Substitutions in a minibinder against a Bradyrhizobium SRPBCC family protein

The target, an SRPBCC family protein from Bradyrhizobium: MKVRIEKSLVTTADPDVIWRVAGEYCSISRWHPAFSDCTREMADGAVWRVLTLKKGGGKVRERLMDITDRSYDYTIVEAPLPISNHHGKLSVEAGAKPGESVLRWDISYDIDDAARADETSNALDGILTDGLANIARIAGDSMCW

The starting minibinder, 63 residues long: SLSLVEEFQEIIREEGLEEKVLSMSDAEVFRLFLRYFAGRLEEMSDRDQDRVVVRLQKVFANR

The two are predicted to dock like this:
Amino acid sequence: MKVRIEKSLVTTADPDVIWRVAGEYCSISRWHPAFSDCTREMADGAVWRVLTLKKGGGKVRERLMDITDRSYDYTIVEAPLPISNHHGKLSVEAGAKPGESVLRWDISYDIDDAARADETSNALDGILTDGLANIARIAGDSMCW
Amino acid sequence: SLSLVEEFQEIIREEGLEEKVLSMSDAEVFRLFLRYFAGRLEEMSDRDQDRVVVRLQKVFANR
């Protein structure tokens, strides 16, 4: 079973300020409340991040797949979740109206365990939603300096 | 601006390594890249290092 979750948030924070908050690969442990730590590694021809979950201390290992001035793509290689073939993208761009930005976090993955499919998608939806909200909050605070 | 990956590709051509590199794993390509560029890579910010490694991965993983 293939799952796709797309989340977005319209904000008045400047895209450059947003990306300064969120655009470094291991910044996620500084803006996402679900994670206590991020370790960045360059190994095997790739860039990796290893995240530590606050609840339970579980590890999530992710490979950086692509990066631009306003986005990055990644894949989860190892996690305490019943998923495979994961792809994720975090991005920011100018919104439809002047002074607005759109912050977006999209994921896709396969899940073969039907009994766990809904709890897994609900947990990941919450992670994406909370992450976007917190990036926008921090970016708004940074604009006050 | 001239990227480290473009410089690496020039070295591969000048040294006649094209066929050898085609047989290399991503890890082996990265180790070869580091033999030429580790010092310059280490001087970059994390974000710039990430851009270089991703570019290298894309150029050689799609061969």
């Amino acid at each position: 079973m293939k799952v796709r979750i797309e989340k977005s948030l319209v904000t008045t924070a400047d895209p450059d300020v947003i990306w300064r908050v969120a655009g470094e690969y291991c910044s996620i442990s500084r803006w996402h409340p679900a994670f206590s730590d991020c370790t960045r590694e360059m190994a095997d021809g790739a860039v990796w991040r290893v995240l530590t979950l606050k609840k339970g201390g579980g590890k999530v290992r992710e490979r950086l797949m692509d990066i631009t001035d306003r986005s990055y793509d990644y894949t989860i290689v190892e996690a305490p979740l019943p998923i495979s073939n994961h792809h994720g993208k975090l991005s920011v761009e100018a919104g439809a109206k002047p002074g607005e930005s759109v912050l977006r976090w999209d994921i896709s993955y396969d899940i073969d365990d039907a009994a766990r499919a809904d709890e897994t998608s609900n947990a990941l939806d919450g992670i994406l939603t909370d992450g976007l909200a917190n990036i926008a909050r921090i970016a708004g605070d940074s604009m006050c300096w | 601006s001239l990227s480290l990956v473009e410089e690496f590709q020039e070295i591969i051509r000048e040294e006649g390594l094209e066929e050898k590199v085609l047989s290399m794993s991503d890890a082996e390509v990265f180790r070869l890249f580091l033999r030429y560029f580790a010092g310059r890579l280490e001087e970059m910010s994390d974000r710039d290092q990430d851009r270089v490694v991703v570019r290298l991965q894309k150029v050689f993983a799609n061969r």

The site is mainly a strand surface, where target Met42, Val47, Leu64 and Ile67 form a hydrophobic patch bordered by Glu24, Arg40, Asp66, Asp69 and a loop at Asp44 and Gly45. All structures and binding outcomes here are computed predictions, not experimental measurements.

The binder's fourth helix lays Val53 and Val54 on the patch. Along the same helix, Asp46 and Asp50 form salt bridges with target Arg40, Gln49 hydrogen bonds to it, and Arg51 and Lys58 pair with target Asp69 and Asp66, respectively. The third helix rests Ala27 and Phe30 against the target loop. Each step makes substitutions in the template, meaning the best binder so far.

Step 1. With Asp26 to Lys, Ala27 to Val, Gln49 to Val and Gln57 to Asp, the binder is expected to bind far less tightly. It cannot be placed reliably on the target, so we can reason only from the old contacts. Valine cannot reproduce the hydrogen bond from Gln49 to target Arg40, and Lys26 may bring positive charge near target Arg63. Either could contribute.

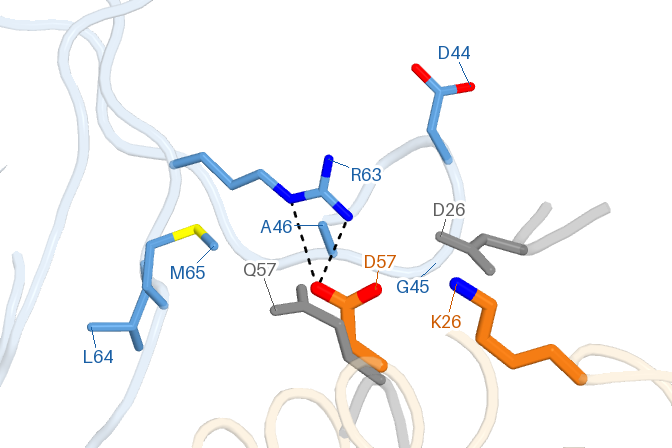
Gln57 to Asp and Asp26 to Lys near target Asp44, Gly45 and Arg63, with old side chains gray, new ones orange and target residues blue. Each close-up shows one of several predicted models, with close polar atoms joined by dashes; the text follows the consensus of the predictions, so the two can differ.

Step 2. Against the target, the variant with Asp26 to Leu, Phe30 to Met, Asp46 to Trp and Asp50 to Thr is predicted to perform far worse than the template. No dependable complex emerges. Both carboxylates that paired with target Arg40 are gone, which plausibly removes an anchor for the fourth helix.

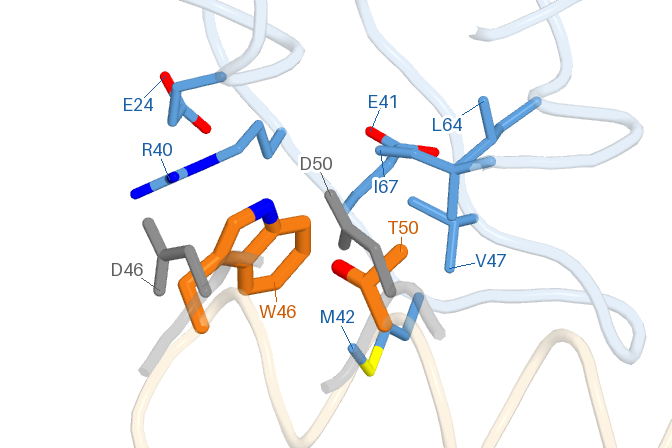
Asp46 to Trp and Asp50 to Thr, with target Glu24, Arg40 and Val47.

Step 3. Here is what Asp26 to Leu, Phe30 to Ile, Asp46 to Ser and Asp50 to Leu do to this binder: they lower predicted affinity sharply. The binding mode is again uncertain. Leucine might suit target Val47 and Leu64, which Asp50 lies against, but hydrophobicity apparently cannot make up for the lost pairing with target Arg40.

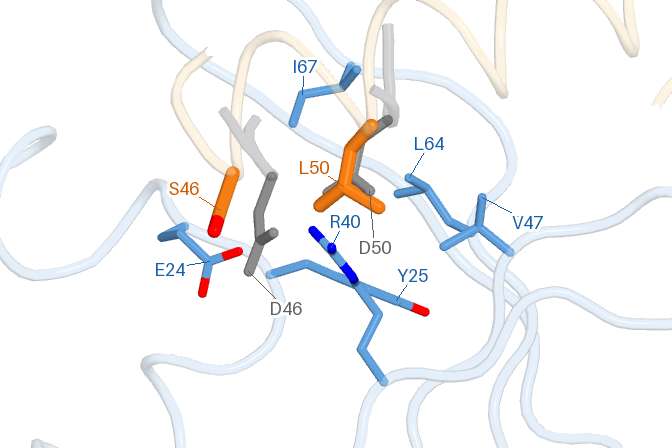
Asp50 to Leu and Asp46 to Ser, with target Arg40, Val47 and Leu64.

Step 4. Introduced together, Ala27 to Ile, Phe30 to Leu, Gln57 to Glu and Lys58 to Glu are a large setback for predicted binding. Ile27 and Leu30 still meet the target loop, and Glu57 gains a salt bridge with target Arg63. Target Asp66, however, loses both its salt bridge to binder position 58 and its contact with binder Val54. The charge reversal beside that aspartate is the likeliest cause, though it is not isolated.

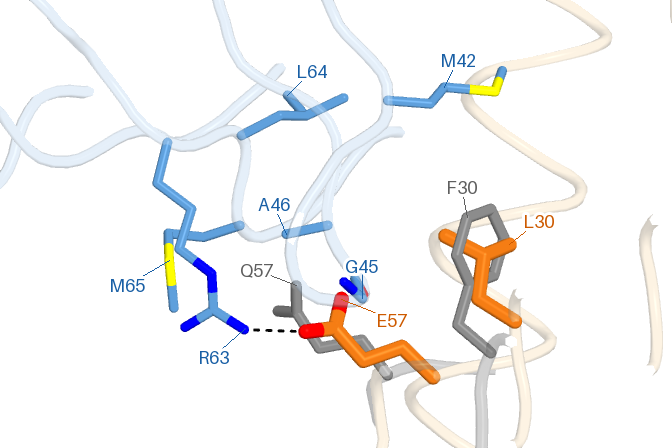
Gln57 to Glu and Phe30 to Leu, with target Met42, Gly45 and Arg63.

Step 5. With Ala27 to Gly, Glu42 to Lys, Asp46 to Ile and Gln57 to Glu in place, computed binding is about the same as for the template. Ile46 gives up the salt bridge and backbone hydrogen bond to target Arg40, but still leans on it and removes a negative charge near target Glu24. Glu57 pairs with target Arg63, Gly27 only grazes the loop, and Lys42 finds no lasting partner. Gains and losses may cancel, and the template stays.

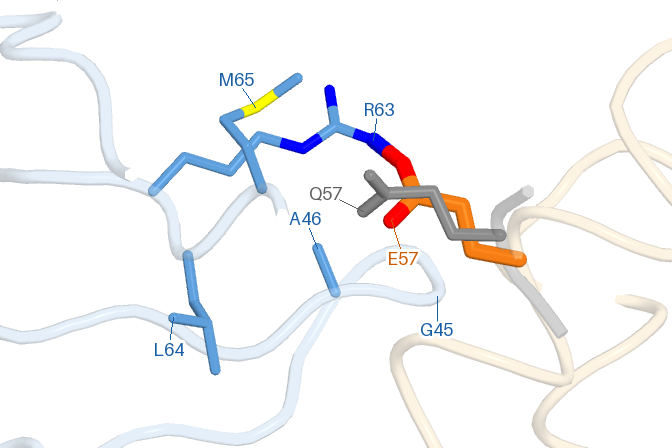
Gln57 to Glu, with target Gly45, Arg63 and Met65.

Step 6. With Asp46 to Gln, Arg47 to Glu, Asp50 to Trp and Val53 to Trp, the binder is expected to bind much more weakly. It has no convincing placement. In the template, Asp50 and Val53 both sit against target Val47, so two indole rings probably crowd that surface, while target Arg40 again loses its acidic partners.

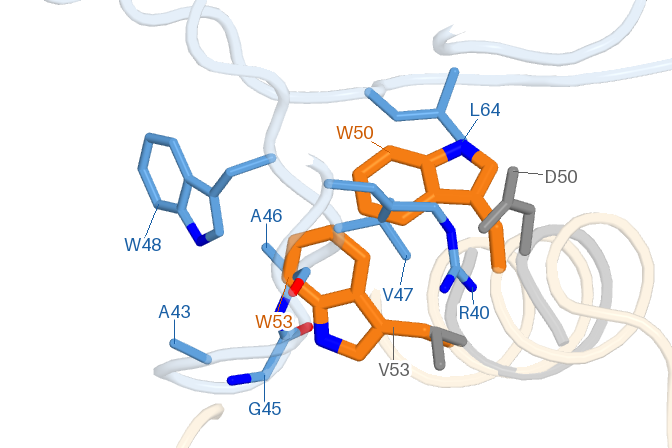
Asp50 to Trp and Val53 to Trp, laid onto the template's pose, with target Arg40, Ala46, Val47 and Leu64.

Step 7. The variant carrying Arg47 to Gln, Gln49 to Lys, Asp50 to Glu and Gln57 to Met is predicted to perform far worse than the template. Its position on the target is unresolved. Glu50 preserves the charge but may be too long for the space, and Lys49 puts a positive charge where glutamine hydrogen bonded to target Arg40. We cannot separate these effects.

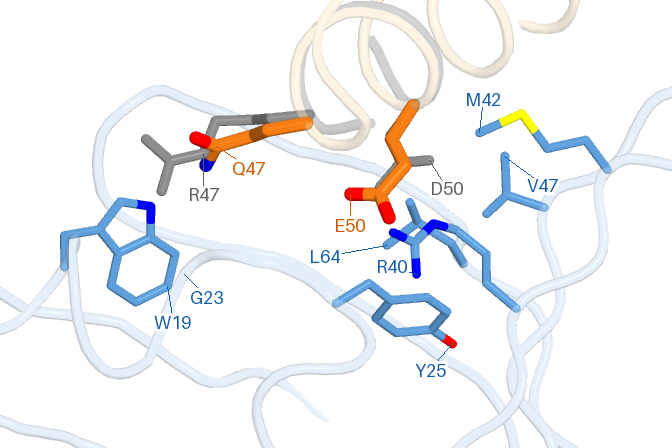
Asp50 to Glu and Arg47 to Gln, with target Trp19, Gly23, Arg40 and Val47.

Step 8. Phe30 to His, Arg47 to Gln, Val53 to Phe and Lys58 to Asn together lower predicted affinity greatly. His30 keeps the contact with target Gly45, Gln47 hydrogen bonds to the backbone of target Gly23, and Phe53 lies on target Met42 and Val47. But the salt bridge to target Asp66 disappears, as do binder Asp46's backbone hydrogen bond with target Arg40 and the contacts of binder Leu41 and Gln49 with target Met42. The larger ring at 53 may be displacing its neighbours.

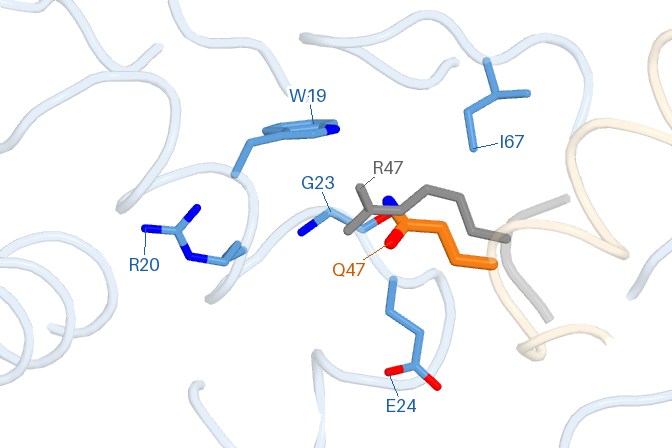
Arg47 to Gln, with target Trp19, Gly23 and Glu24.

Step 9. Introduced into this binder, Asp26 to Glu, Asp46 to Asn, Arg51 to Gln and Gln57 to Met are a neutral change for predicted binding. Asn46 hydrogen bonds to target Arg40, suggesting again that this position can do without a charge. Gln51 stays on target Ile67 but loses the salt bridge to Asp69, perhaps offset by Glu26 pairing with target Arg63 and Met57 settling on target Gly45. The starting design remains the template.

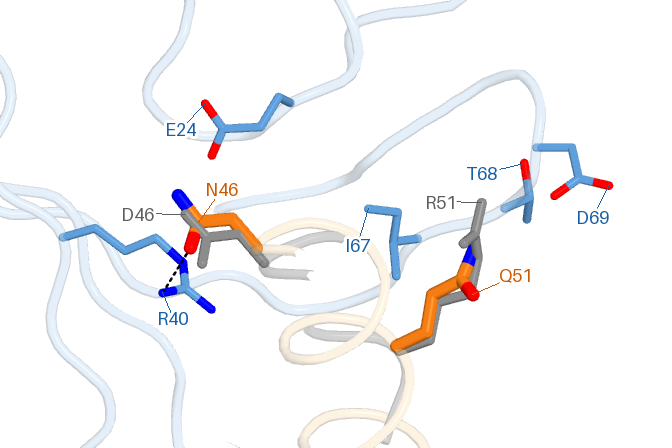
Asp46 to Asn and Arg51 to Gln, with target Glu24, Arg40, Ile67 and Asp69.

Step 10. With Arg47 to Asn, Asp50 to Tyr, Val54 to Lys and Gln57 to Ser in place, modelled binding is far weaker than for the template. There is no trustworthy bound structure. Tyrosine replaces a compact partner of target Arg40 with a bulky neutral ring, and lysine brings charge to where valine covered target Leu64 and Ile67. Both seem poor matches.

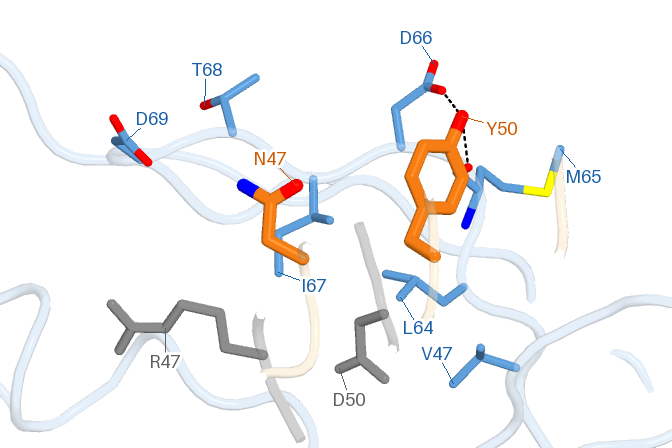
Asp50 to Tyr and Arg47 to Asn, with target Val47, Leu64 and Ile67.

Step 11. With Ala27 to Glu, Phe30 to Leu, Asp50 to Gln and Lys58 to Pro, the binder is expected to bind far less tightly. Its orientation is uncertain, and there are several suspects. The salt bridges from binder positions 50 and 58 cannot form, proline may distort the fourth helix, and Glu27 may be repelled by target Asp44.

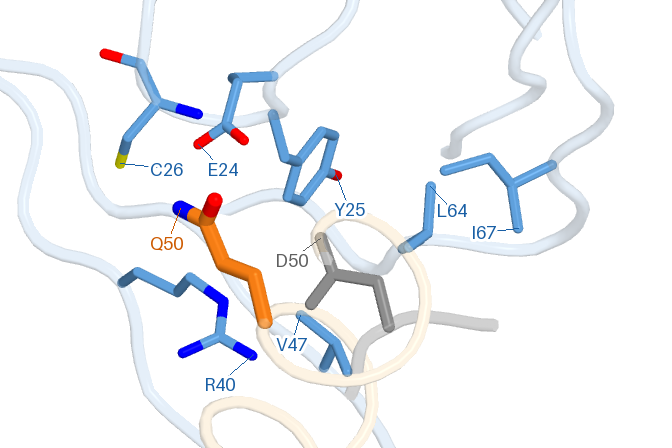
Asp50 to Gln, laid onto the template's pose, with target Arg40, Val47 and Leu64.

Step 12. Against the target, the variant with Ala27 to Gly, Phe30 to Leu, Arg51 to Lys and Gln57 to Met is predicted to perform better than the template. Leu30 reaches target Met42 and Ala43 as well as Gly45, and Met57 rests on that glycine, which glutamine only brushed. Lys51 keeps arginine's contacts with target Ile67 and Asp69. Binder Leu34 and Val53 take over from Leu41 against target Met42, although the valines release target Ala46 and Asp66. A closer fit around the loop is plausible, but Gly27, Leu30 and Met57 each appeared earlier without a gain, so the credit goes to the set. This becomes the template.

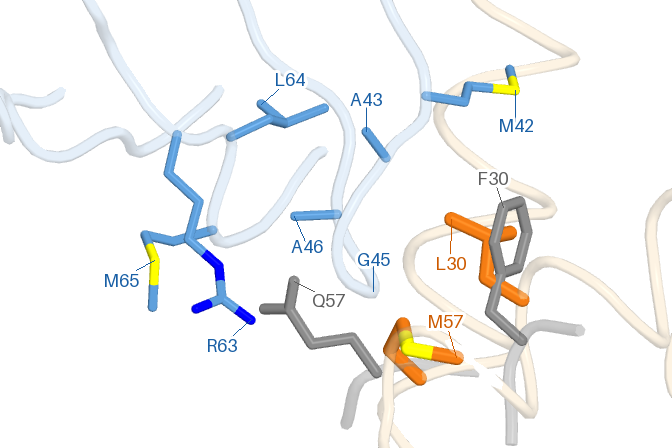
Phe30 to Leu and Gln57 to Met, with target Met42, Ala43 and Gly45.

Step 13. Here is what Asp26 to Leu, Leu34 to Val, Arg47 to Asn and Val54 to Trp do: they lower predicted affinity. Trp54 hydrogen bonds to target Asp66 and still touches Ile67, but gives up Leu64. The shorter Val34 scarcely reaches target Met42, and binder Leu30 loses target Ala43. The new hydrogen bond seems not to repay the lost hydrophobic packing.

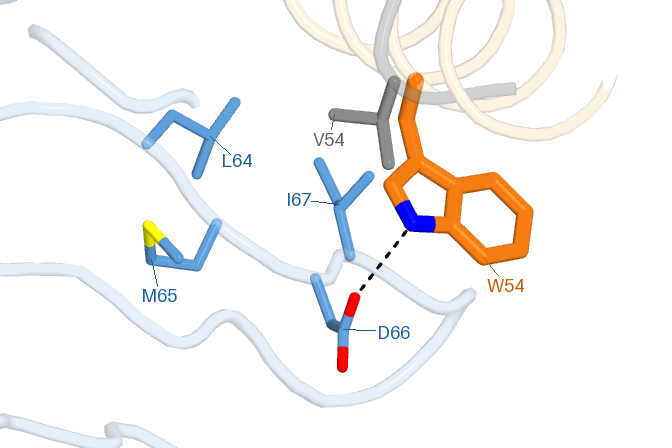
Val54 to Trp, with target Leu64, Asp66 and Ile67.

Step 14. Introduced into the template, Met24 to Ser, Val29 to Leu, Arg31 to Asp and Arg35 to Lys are an improvement for predicted binding. Position 24 lies in a binder loop and the others in the third helix. None holds a contact with the target before or after, so the contacts do not explain the gain. An effect on the binder's own fold or charge is possible. This variant becomes the template.

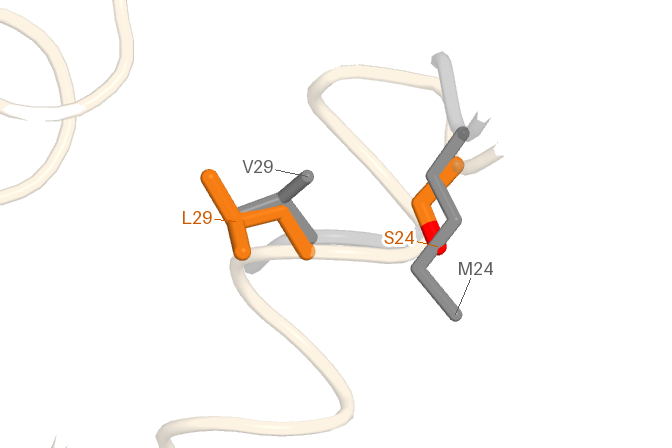
Met24 to Ser and Val29 to Leu, with no target residue near enough to be drawn.

Step 15. With Gly27 to Ala, Lys51 to His, Met57 to Ile and Lys58 to Gly in place, computed binding is weaker than for the template. Ala27 regains target Asp44, Ile57 stays on target Gly45, and His51 lies against target Ile67 and Thr68. The salt bridges to target Asp66 and Asp69 both vanish, which probably outweighs that packing. Glycine may also loosen the end of the helix.

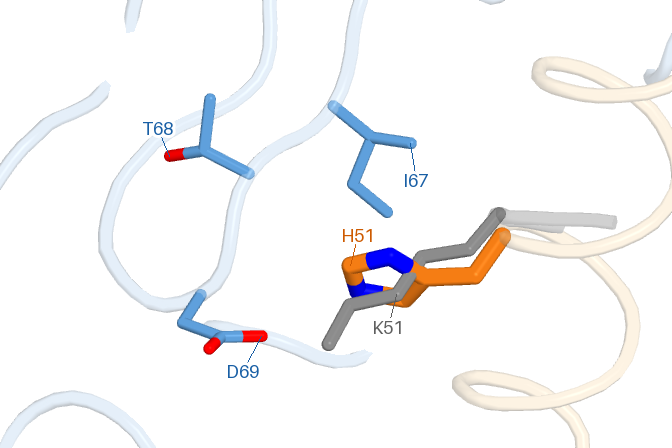
Lys51 to His, with target Ile67, Thr68 and Asp69.

Step 16. With Asp46 to Gly, Lys51 to Arg, Val53 to Ile and Lys58 to Arg, the binder is expected to bind less tightly. The arginines preserve the salt bridges, Arg51 adds a hydrogen bond to the backbone of target Thr68, and Ile53 keeps valine's partners. Gly46, however, all but loses target Arg40. Isoleucine and asparagine maintained that contact in neutral variants, so the missing side chain is the likely cost.

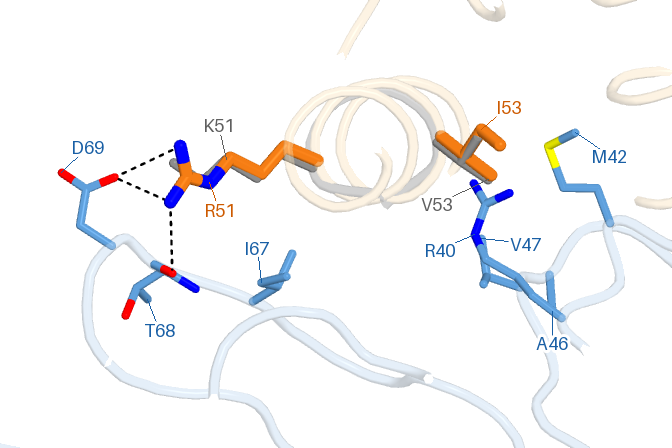
Lys51 to Arg and Val53 to Ile, with target Met42, Val47, Thr68 and Asp69.

The best design overall comes from step 14 and is predicted to bind better than the start. It carries Gly27, Leu30, Lys51 and Met57 from step 12, together with Ser24, Leu29, Asp31 and Lys35.

Its sequence: SLSLVEEFQEIIREEGLEEKVLSSSDGELLDLFLKYFAGRLEEMSDRDQDKVVVRLMKVFANR

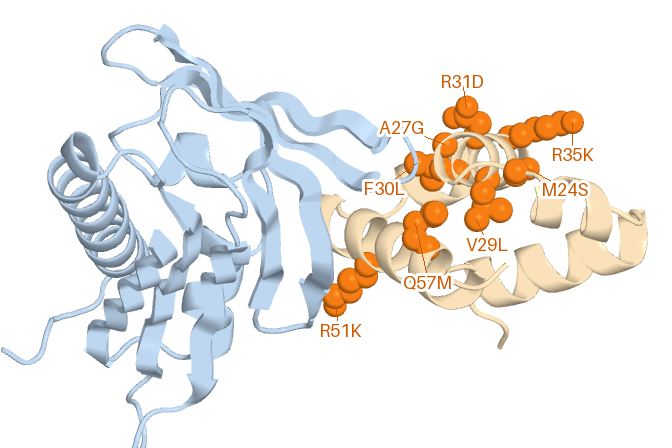
The final complex, with the target pale blue, the binder pale orange and side chains that differ from the start as orange spheres.

Because the substitutions came in groups, the preferences at single positions are inferences. Most consistently, the predictions favor aspartate at binder position 50, paired with target Arg40 and fitted against Val47 and Leu64. Every variant replacing it lost a reliable binding mode, as did those replacing binder Gln49. Position 46 appears more tolerant, accepting Asp, Asn or Ile, all of which stay against target Arg40. In the final model, binder Arg47 also hydrogen bonds to the backbone of target Trp19.

For the hydrophobic surface, the predictions favor compact valines at binder positions 53 and 54, with Leu30, Leu34 and Met57 around target Met42 and Gly45, accompanied by Gly27. They favor positive charge at binder position 58, facing target Asp66, and less strictly at 51, facing target Asp69. The things to avoid in the binder are aromatic bulk at 50, 53 or 54, lysine at 49 or 54, glycine at 46, and a neutral or acidic residue at 58.